Biochemist: The target is a zinc finger protein from Actinomycetes.

Target sequence: MQALIFIDLDHVHPVVDGVWHRALLDSVPDPGEDVTMLCGLTAPAGFKSRDSRDSNCVLVMCVHCDYQYRRANGIPIPPNHPALSR

Starting binder: GPPPGSYEGAVEVGGKRQLLFMLSEKDSEIVKKELLKNGAKTSKEIIRVFKKVIKEYKLSKADKRILEKIVLLVDANPDAKVIVEFKENN

In silico complex, binder last:
Amino acid sequence: MQALIFIDLDHVHPVVDGVWHRALLDSVPDPGEDVTMLCGLTAPAGFKSRDSRDSNCVLVMCVHCDYQYRRANGIPIPPNHPALSR
Amino acid sequence: GPPPGSYEGAVEVGGKRQLLFMLSEKDSEIVKKELLKNGAKTSKEIIRVFKKVIKEYKLSKADKRILEKIVLLVDANPDAKVIVEFKENN
């Protein structure tokens, strides 16, 4: 007999310096372990759900992670996407 | 090495991303016993039992690490829903 433990965290994303990012993870990293985000940043990160990010005022999305995410998933990238203007 | 049958990962179920953890059989029996003894039903009650188990039992290194990660994650994300299921191996 084995215990299966599910955690239902909607939109759980890594957070670095008040900015939320995206990462492809096979597991949750250990505390203090570096995470490589889709934008290329490698840093220790806390993982926060949407509600947790709202409660902690983490409202800024990394636009470069969003760009890479859209490319990887075939999601249209609008011509005015913020990652393209810089 | 990590004991056979312990697992952690991110999975998609019905288009929704969830974290999945699986404990070894020995430590699963400990968790089941304590959840039933304490009548734990809500996520807060389940996490309280996990904290007790981490403190009071000698778990495998892999399973202790799993429960510590879960406690840390849920303490940091109070909107988290924790669901525990028990799978028979026969």

Structural biologist: Every structure and binding change here is computed by a prediction model, not measured.

Biochemist: What does the binder mutation I83E do?

Structural biologist: It leaves predicted binding about the same, so the starting design remains the current lead. In the binder's third strand, either residue makes a backbone hydrogen bond with target F6, which probably explains why the side chain matters little.

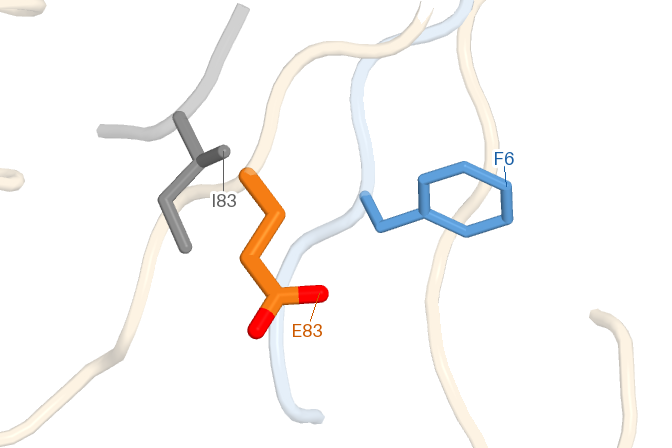
I83E beside target F6, with the old side chain gray, the new one orange and target residues blue. These views use one predicted model apiece and draw its polar contacts as dashes; only those that persist from model to model count as bonds in the text.

Biochemist: How does G5S+V13R compare?

Structural biologist: It ranks better and becomes the current lead. Binder S5, in a loop, keeps glycine's backbone hydrogen bond to target Q2, and neither residue at strand position 13 has a steady contact. Elsewhere, binder V74, N77 and D79 reach target I7, L9 and S52, respectively, while binder I70 and L73 leave target I7. Any benefit may be indirect, and neither mutation is isolated.

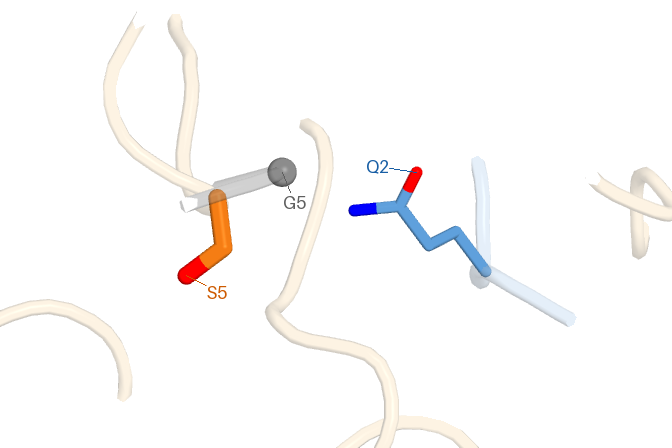
G5S beside target Q2.

Biochemist: And L73W+P78N?

Structural biologist: Predicted affinity falls, so we keep the current lead. In the binder's third helix, L73 lies against target L9, whereas tryptophan spreads across target I7, V12, L25, V28 and P29. Binder loop residue N78 adds a hydrogen bond to target R50. However, binder K69 and L72 lose their packing on target D30 and P31, so the bulky ring may disturb its neighbors' fit.

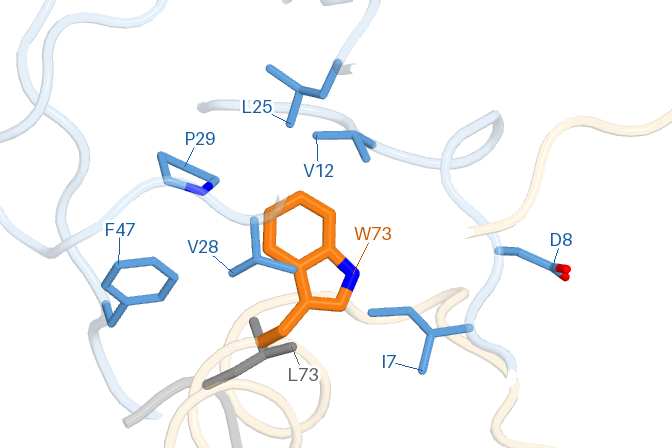
L73W among target I7, V12, L25, V28 and P29.

Biochemist: What about L73N+I83V?

Structural biologist: That pair is predicted to impair binding and is dropped. Binder N73 touches target V28 instead of L9, while binder V83 preserves the backbone bond to target F6. A polar amide may suit these hydrophobic surroundings poorly, though the valine could contribute too.

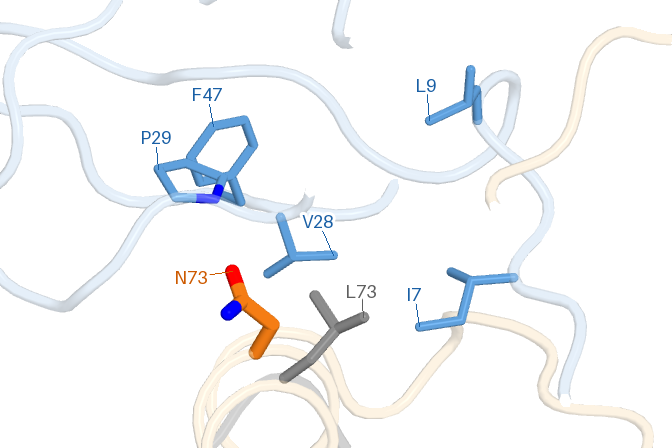
L73N near target I7, L9 and V28.

Biochemist: Where does E8D+A80L land?

Structural biologist: It is a predicted gain, and both mutations are carried forward. In the binder's first strand, the shorter D8 largely gives up packing against target S27. At loop position 80, alanine touches target L9, while leucine reaches target I7. Covering that hydrophobic side chain plausibly helps, as may new packing of binder F21 on target I5, although several contacts from around the third helix disappear.

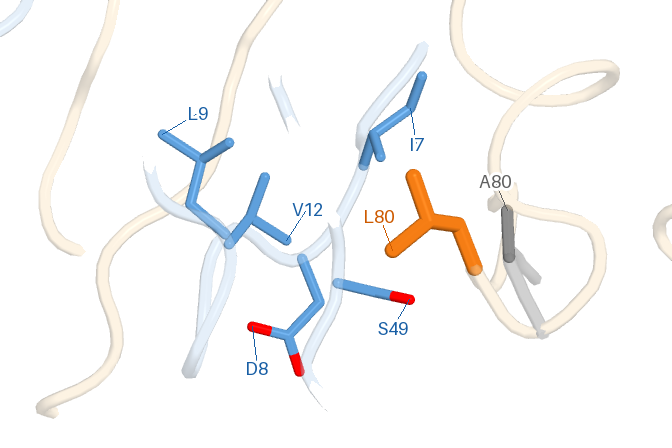
A80L near target I7 and L9.

Biochemist: What happens with Q18V+L19M+I83E+E85D?

Structural biologist: The set is expected to enhance affinity and becomes the current lead. In the binder's second strand, V18 touches target D8 in place of F6 and I7. Binder M19 keeps leucine's backbone bond with target I7 and packing on L9 and V28, and adds S27. Binder E83 and D85 retain their backbone bonds, though D85 loses side-chain contact with target F6. A new salt bridge joins binder K16 to target D8. That bridge and methionine's flexible reach may help, but credit cannot be divided.

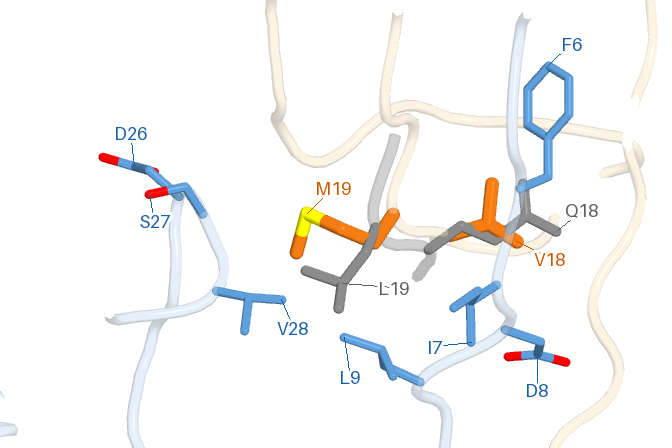
L19M and Q18V along target F6 to L9 and D26 to V28.

Biochemist: How about K16L?

Structural biologist: It ranks worse, so lysine stays. Leucine at this second-strand position cannot form the salt bridge and scarcely reaches target D8. Binder R17 also loses its hydrogen bond to the backbone of target L25. As a lone mutation, this supports having a positive charge opposite target D8.

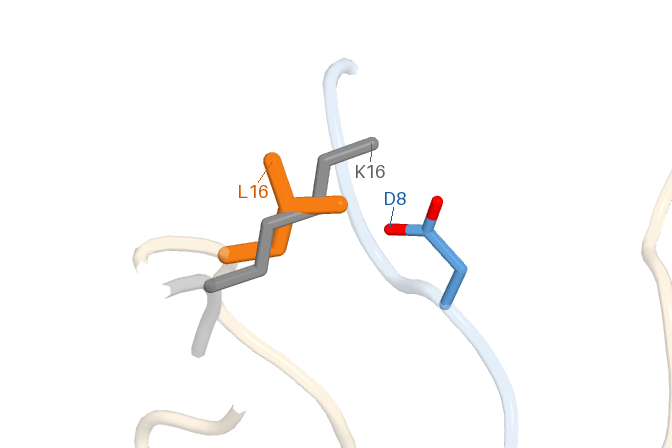
K16L beside target D8.

Biochemist: What comes of F50W+I70E+K81R+E83N?

Structural biologist: A large predicted loss, and none is kept. The model cannot place this binder reliably, so its contacts are unknown. In the current lead, binder helix residues F50 and I70 both pack against target I5, with I70 also touching I7. Binder K81 is peripheral, and E83 bonds through its backbone. Crowding the hydrophobic patch while adding a charge there is a plausible cause.

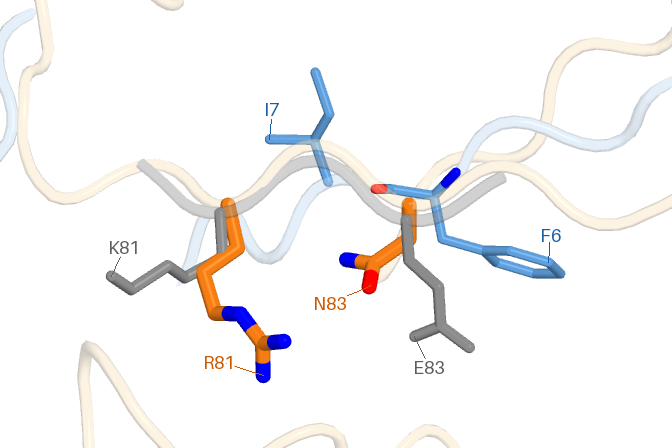
E83N and K81R near target F6 and I7, with the variant laid onto the earlier design's pose.

Biochemist: And V18Y+F21K?

Structural biologist: Predicted affinity drops, and the current lead stands. Binder F21, in the second strand, covers target I5, I7 and V28, but lysine keeps only the backbone bond with I5. Binder Y18 makes little contact, the binder shifts on the target, and its K16 salt bridge disappears. Replacing an aromatic ring with a charge on this nonpolar surface seems the likelier culprit.

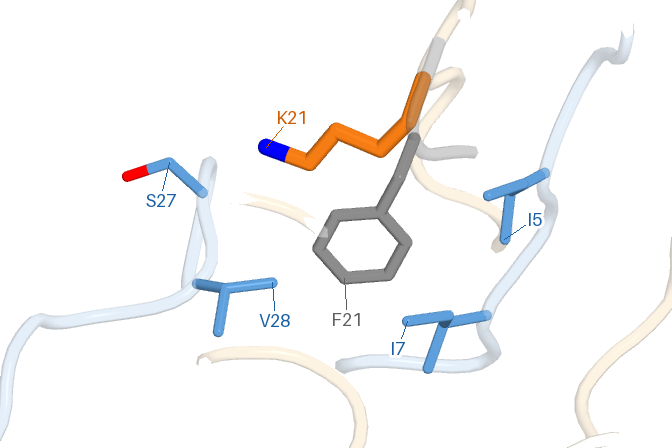
F21K near target I5, I7 and V28.

Biochemist: How does G9I+E88L fare?

Structural biologist: It ranks far worse and is discarded. Binder G9, in the first strand, only grazes target D26, and isoleucine has no steady contact. Binder loop position 88 touches target M1 either way. Elsewhere, contacts rearrange, and binder R65 loses its salt bridge with target D30. The backbone may need glycine's flexibility, but the mutated residues' contacts do not explain the result.

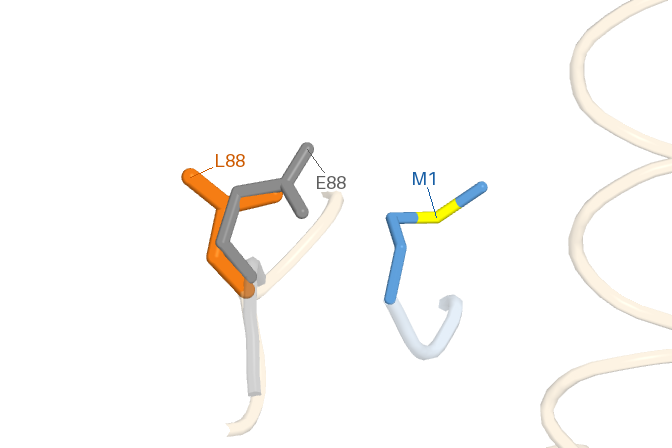
E88L beside target M1, with the old binder laid onto the new pose.

Biochemist: What does F86L do?

Structural biologist: Predicted binding is essentially unchanged, and phenylalanine stays. In the binder's third strand, leucine retains packing on target A3 but loses M1, and binder N89 lets go of target Q2. This edge of the interface apparently tolerates a smaller hydrophobic residue.

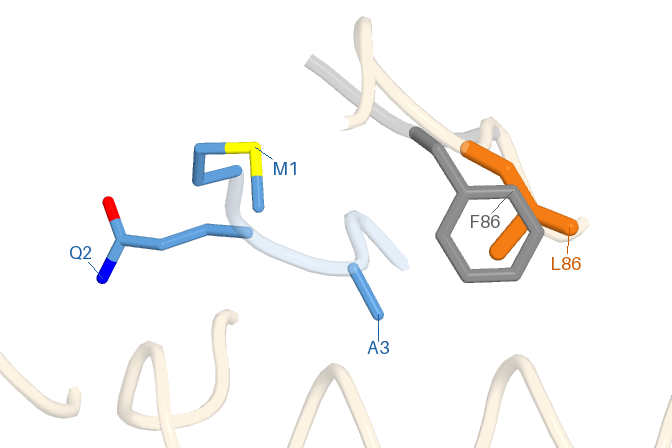
F86L beside target M1, Q2 and A3.

Biochemist: What about E25K+L73E?

Structural biologist: It is expected to reduce affinity sharply and is set aside. No dependable binding arrangement emerges. In the current lead, binder E25 in the first helix touches target Q2, while binder L73 sits loosely near target I7, L9 and F47. A carboxylate could be costly there, although the charge reversal at 25 may also matter.

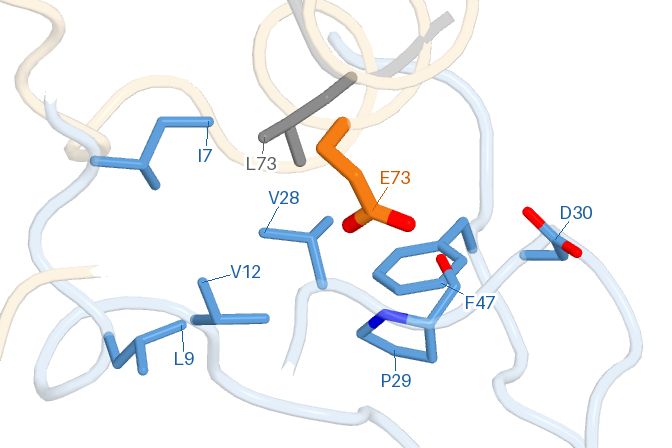
L73E near target I7, L9, V28 and F47.

Biochemist: And I46K?

Structural biologist: It is predicted to improve binding and joins the current lead. Neither residue at this position in the binder's second helix has a steady target contact. The only addition is binder P4 against target Q2, so the contacts offer little explanation. An effect on the binder's fold or overall charge is possible.

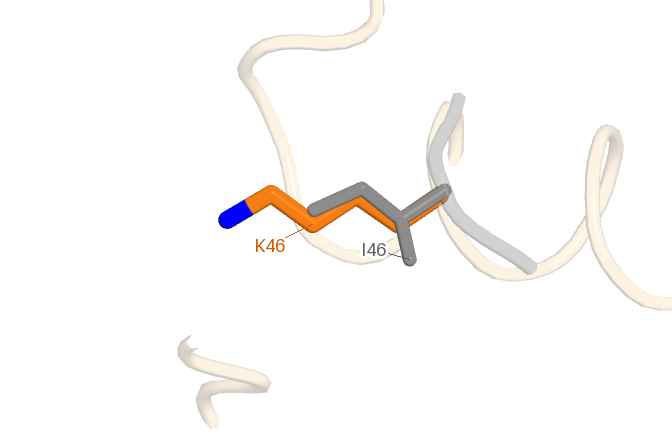
I46K, with no target residue close enough to be drawn.

Biochemist: How does R17G+E88Y compare?

Structural biologist: It ranks much worse, so we keep the current lead. The variant has no trustworthy placement. Binder R17, in the second strand, normally packs on target L24, hydrogen-bonds to the L25 backbone and forms a salt bridge with D26. Glycine removes that side chain and may loosen the strand. Tyrosine at binder position 88, where glutamate touches target M1, could share the blame.

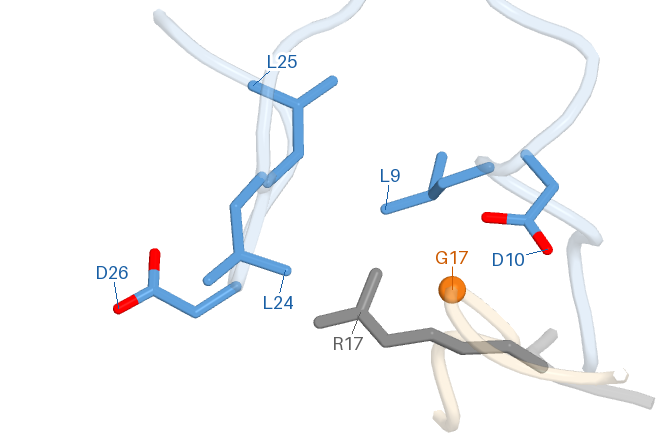
R17G near target L24, L25 and D26.

Biochemist: What happens with M19L+D85E?

Structural biologist: Restoring those starting residues gives a predicted loss, so M19 and D85 stay. Binder L19 touches the same target residues as methionine, and binder E85 regains packing on target F6. Yet binder R17 loses its salt bridge with target D26, and binder P4 leaves target Q2. Those indirect changes may outweigh the added contact.

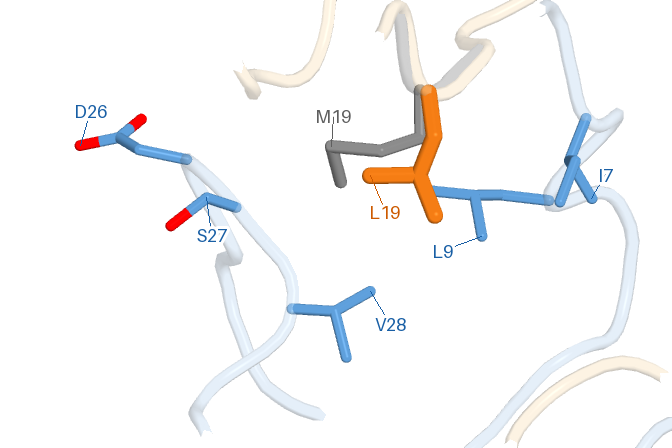
M19L near target I7, L9, S27 and V28.

Biochemist: And L80R?

Structural biologist: Predicted affinity falls steeply, and leucine is retained. Arginine still touches target I7 and adds packing on V12, backbone hydrogen bonds to D8 and D10, and a salt bridge with D8. Meanwhile, binder A76 and N77 lose contacts with target S52, F47 and K48. The long, charged side chain may displace its own loop, costing more than its new bonds provide.

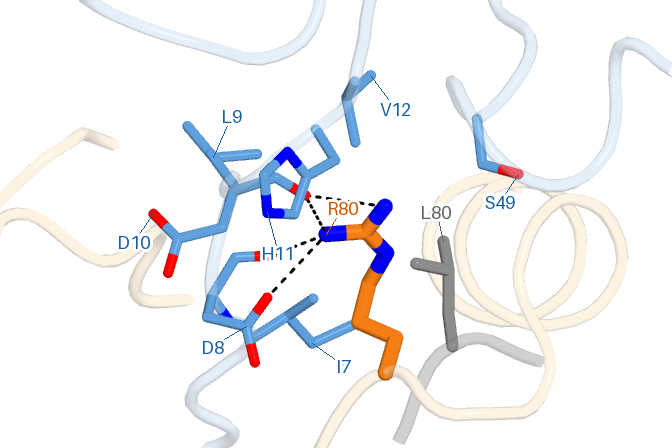
L80R among target I7, D8, D10 and V12.

Biochemist: Where does F21M+S28G+I70V+N77A land?

Structural biologist: It is a large predicted loss and goes no further. Binder M21 keeps phenylalanine's partners, but G28 in the first helix loses serine's hydrogen bond to the target A3 backbone. Binder V70 touches target I7 instead of I5. Binder A77 loses asparagine's hydrogen bonds to target F47, S49 and S52. Several anchors seem to weaken together, so no single cause is established.

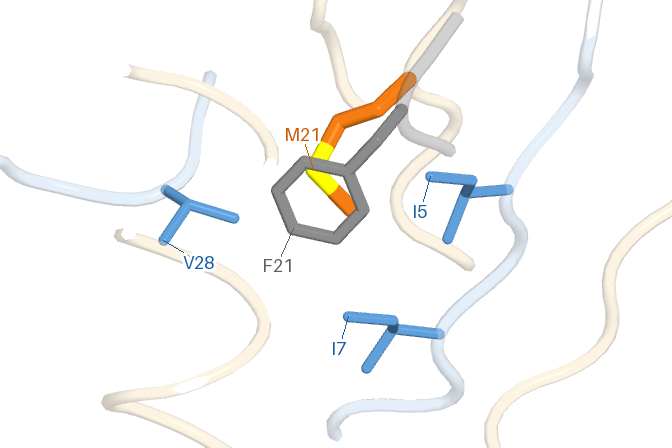
F21M against target I5, I7 and V28.

Biochemist: How about M19F+L23V?

Structural biologist: It ranks worse and is not adopted. Both second-strand positions keep their backbone bonds, and binder F19 adds contact with target L25. The shorter binder V23, however, loses leucine's packing on target A3 and I5. That gap may be responsible, or the rigid ring may fit less well than methionine.

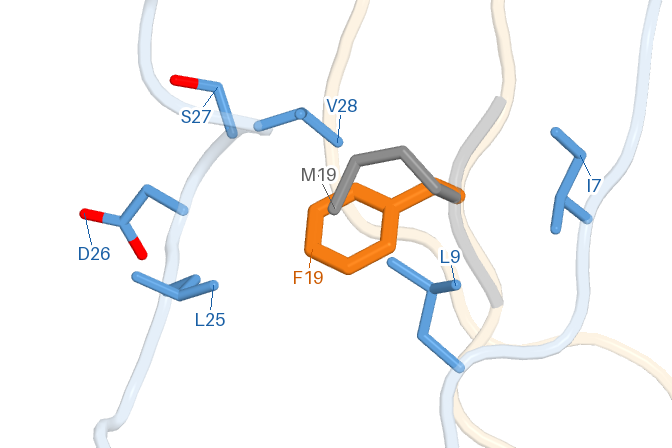
M19F near target L9, L25, S27 and V28.

Biochemist: What does P4K+V18R+M19L+E83K do?

Structural biologist: It is predicted to impair binding severely, leaving the current lead in place. The model settles on no reliable complex. In the lead, binder P4 touches target Q2 and binder V18 touches target D8, while binder M19 and E83 pair with the target's strand. So much added positive charge may upset the binder's sheet, but the cause is unresolved.

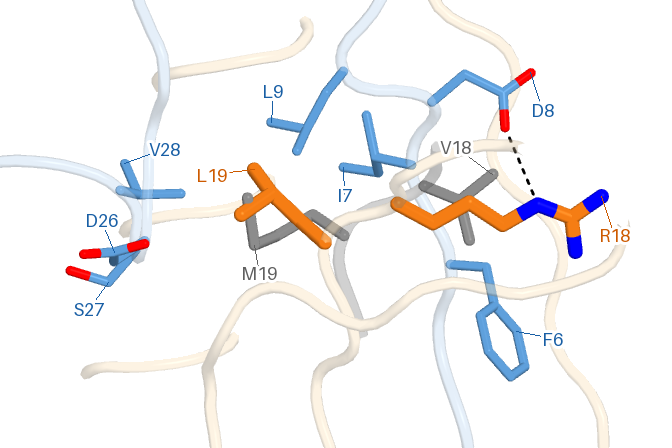
M19L and V18R near target F6 to L9 and D26 to V28.

Biochemist: Which design is best overall?

Structural biologist: The one carrying G5S+E8D+V13R+Q18V+L19M+I46K+A80L+I83E+E85D. It ranks far better than the start and has a confidently predicted interface.

Final binder: GPPPSSYDGAVERGGKRVMLFMLSEKDSEIVKKELLKNGAKTSKEKIRVFKKVIKEYKLSKADKRILEKIVLLVDANPDLKVEVDFKENN

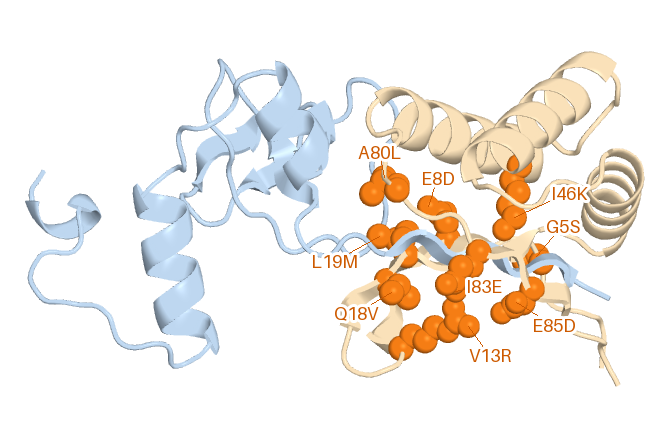
The final complex, with the target pale blue, the binder pale orange and side chains that differ from the start as orange spheres.

Biochemist: What does this target want from a binder?

Structural biologist: The predictions favor two binder strands flanking target Q2 to I7, with backbone bonds from binder positions 19, 21 and 23 on one side and 83, 85 and 87 on the other. Hydrophobic side chains should cover target I5, I7 and V28, as binder F21, L23, F50, I70 and L80 do between them, with flexible M19 alongside.

Around that core, they favor positive binder residues at 16, 17 and 65, facing target D8, D26 and D30. They also favor hydrogen-bonding side chains at binder 28 and 77, for target A3 and the stretch from F47 to S52. Binder 83 tolerates isoleucine or glutamate, and 86 tolerates leucine.

They argue against arginine at binder 80 and against removing the charge at 16. Less certainly, since these came in combinations, avoid charges at binder 21, 70 and 73, shortening L23, or replacing G9. Extra contacts are no guarantee of better predicted binding when existing anchors give way.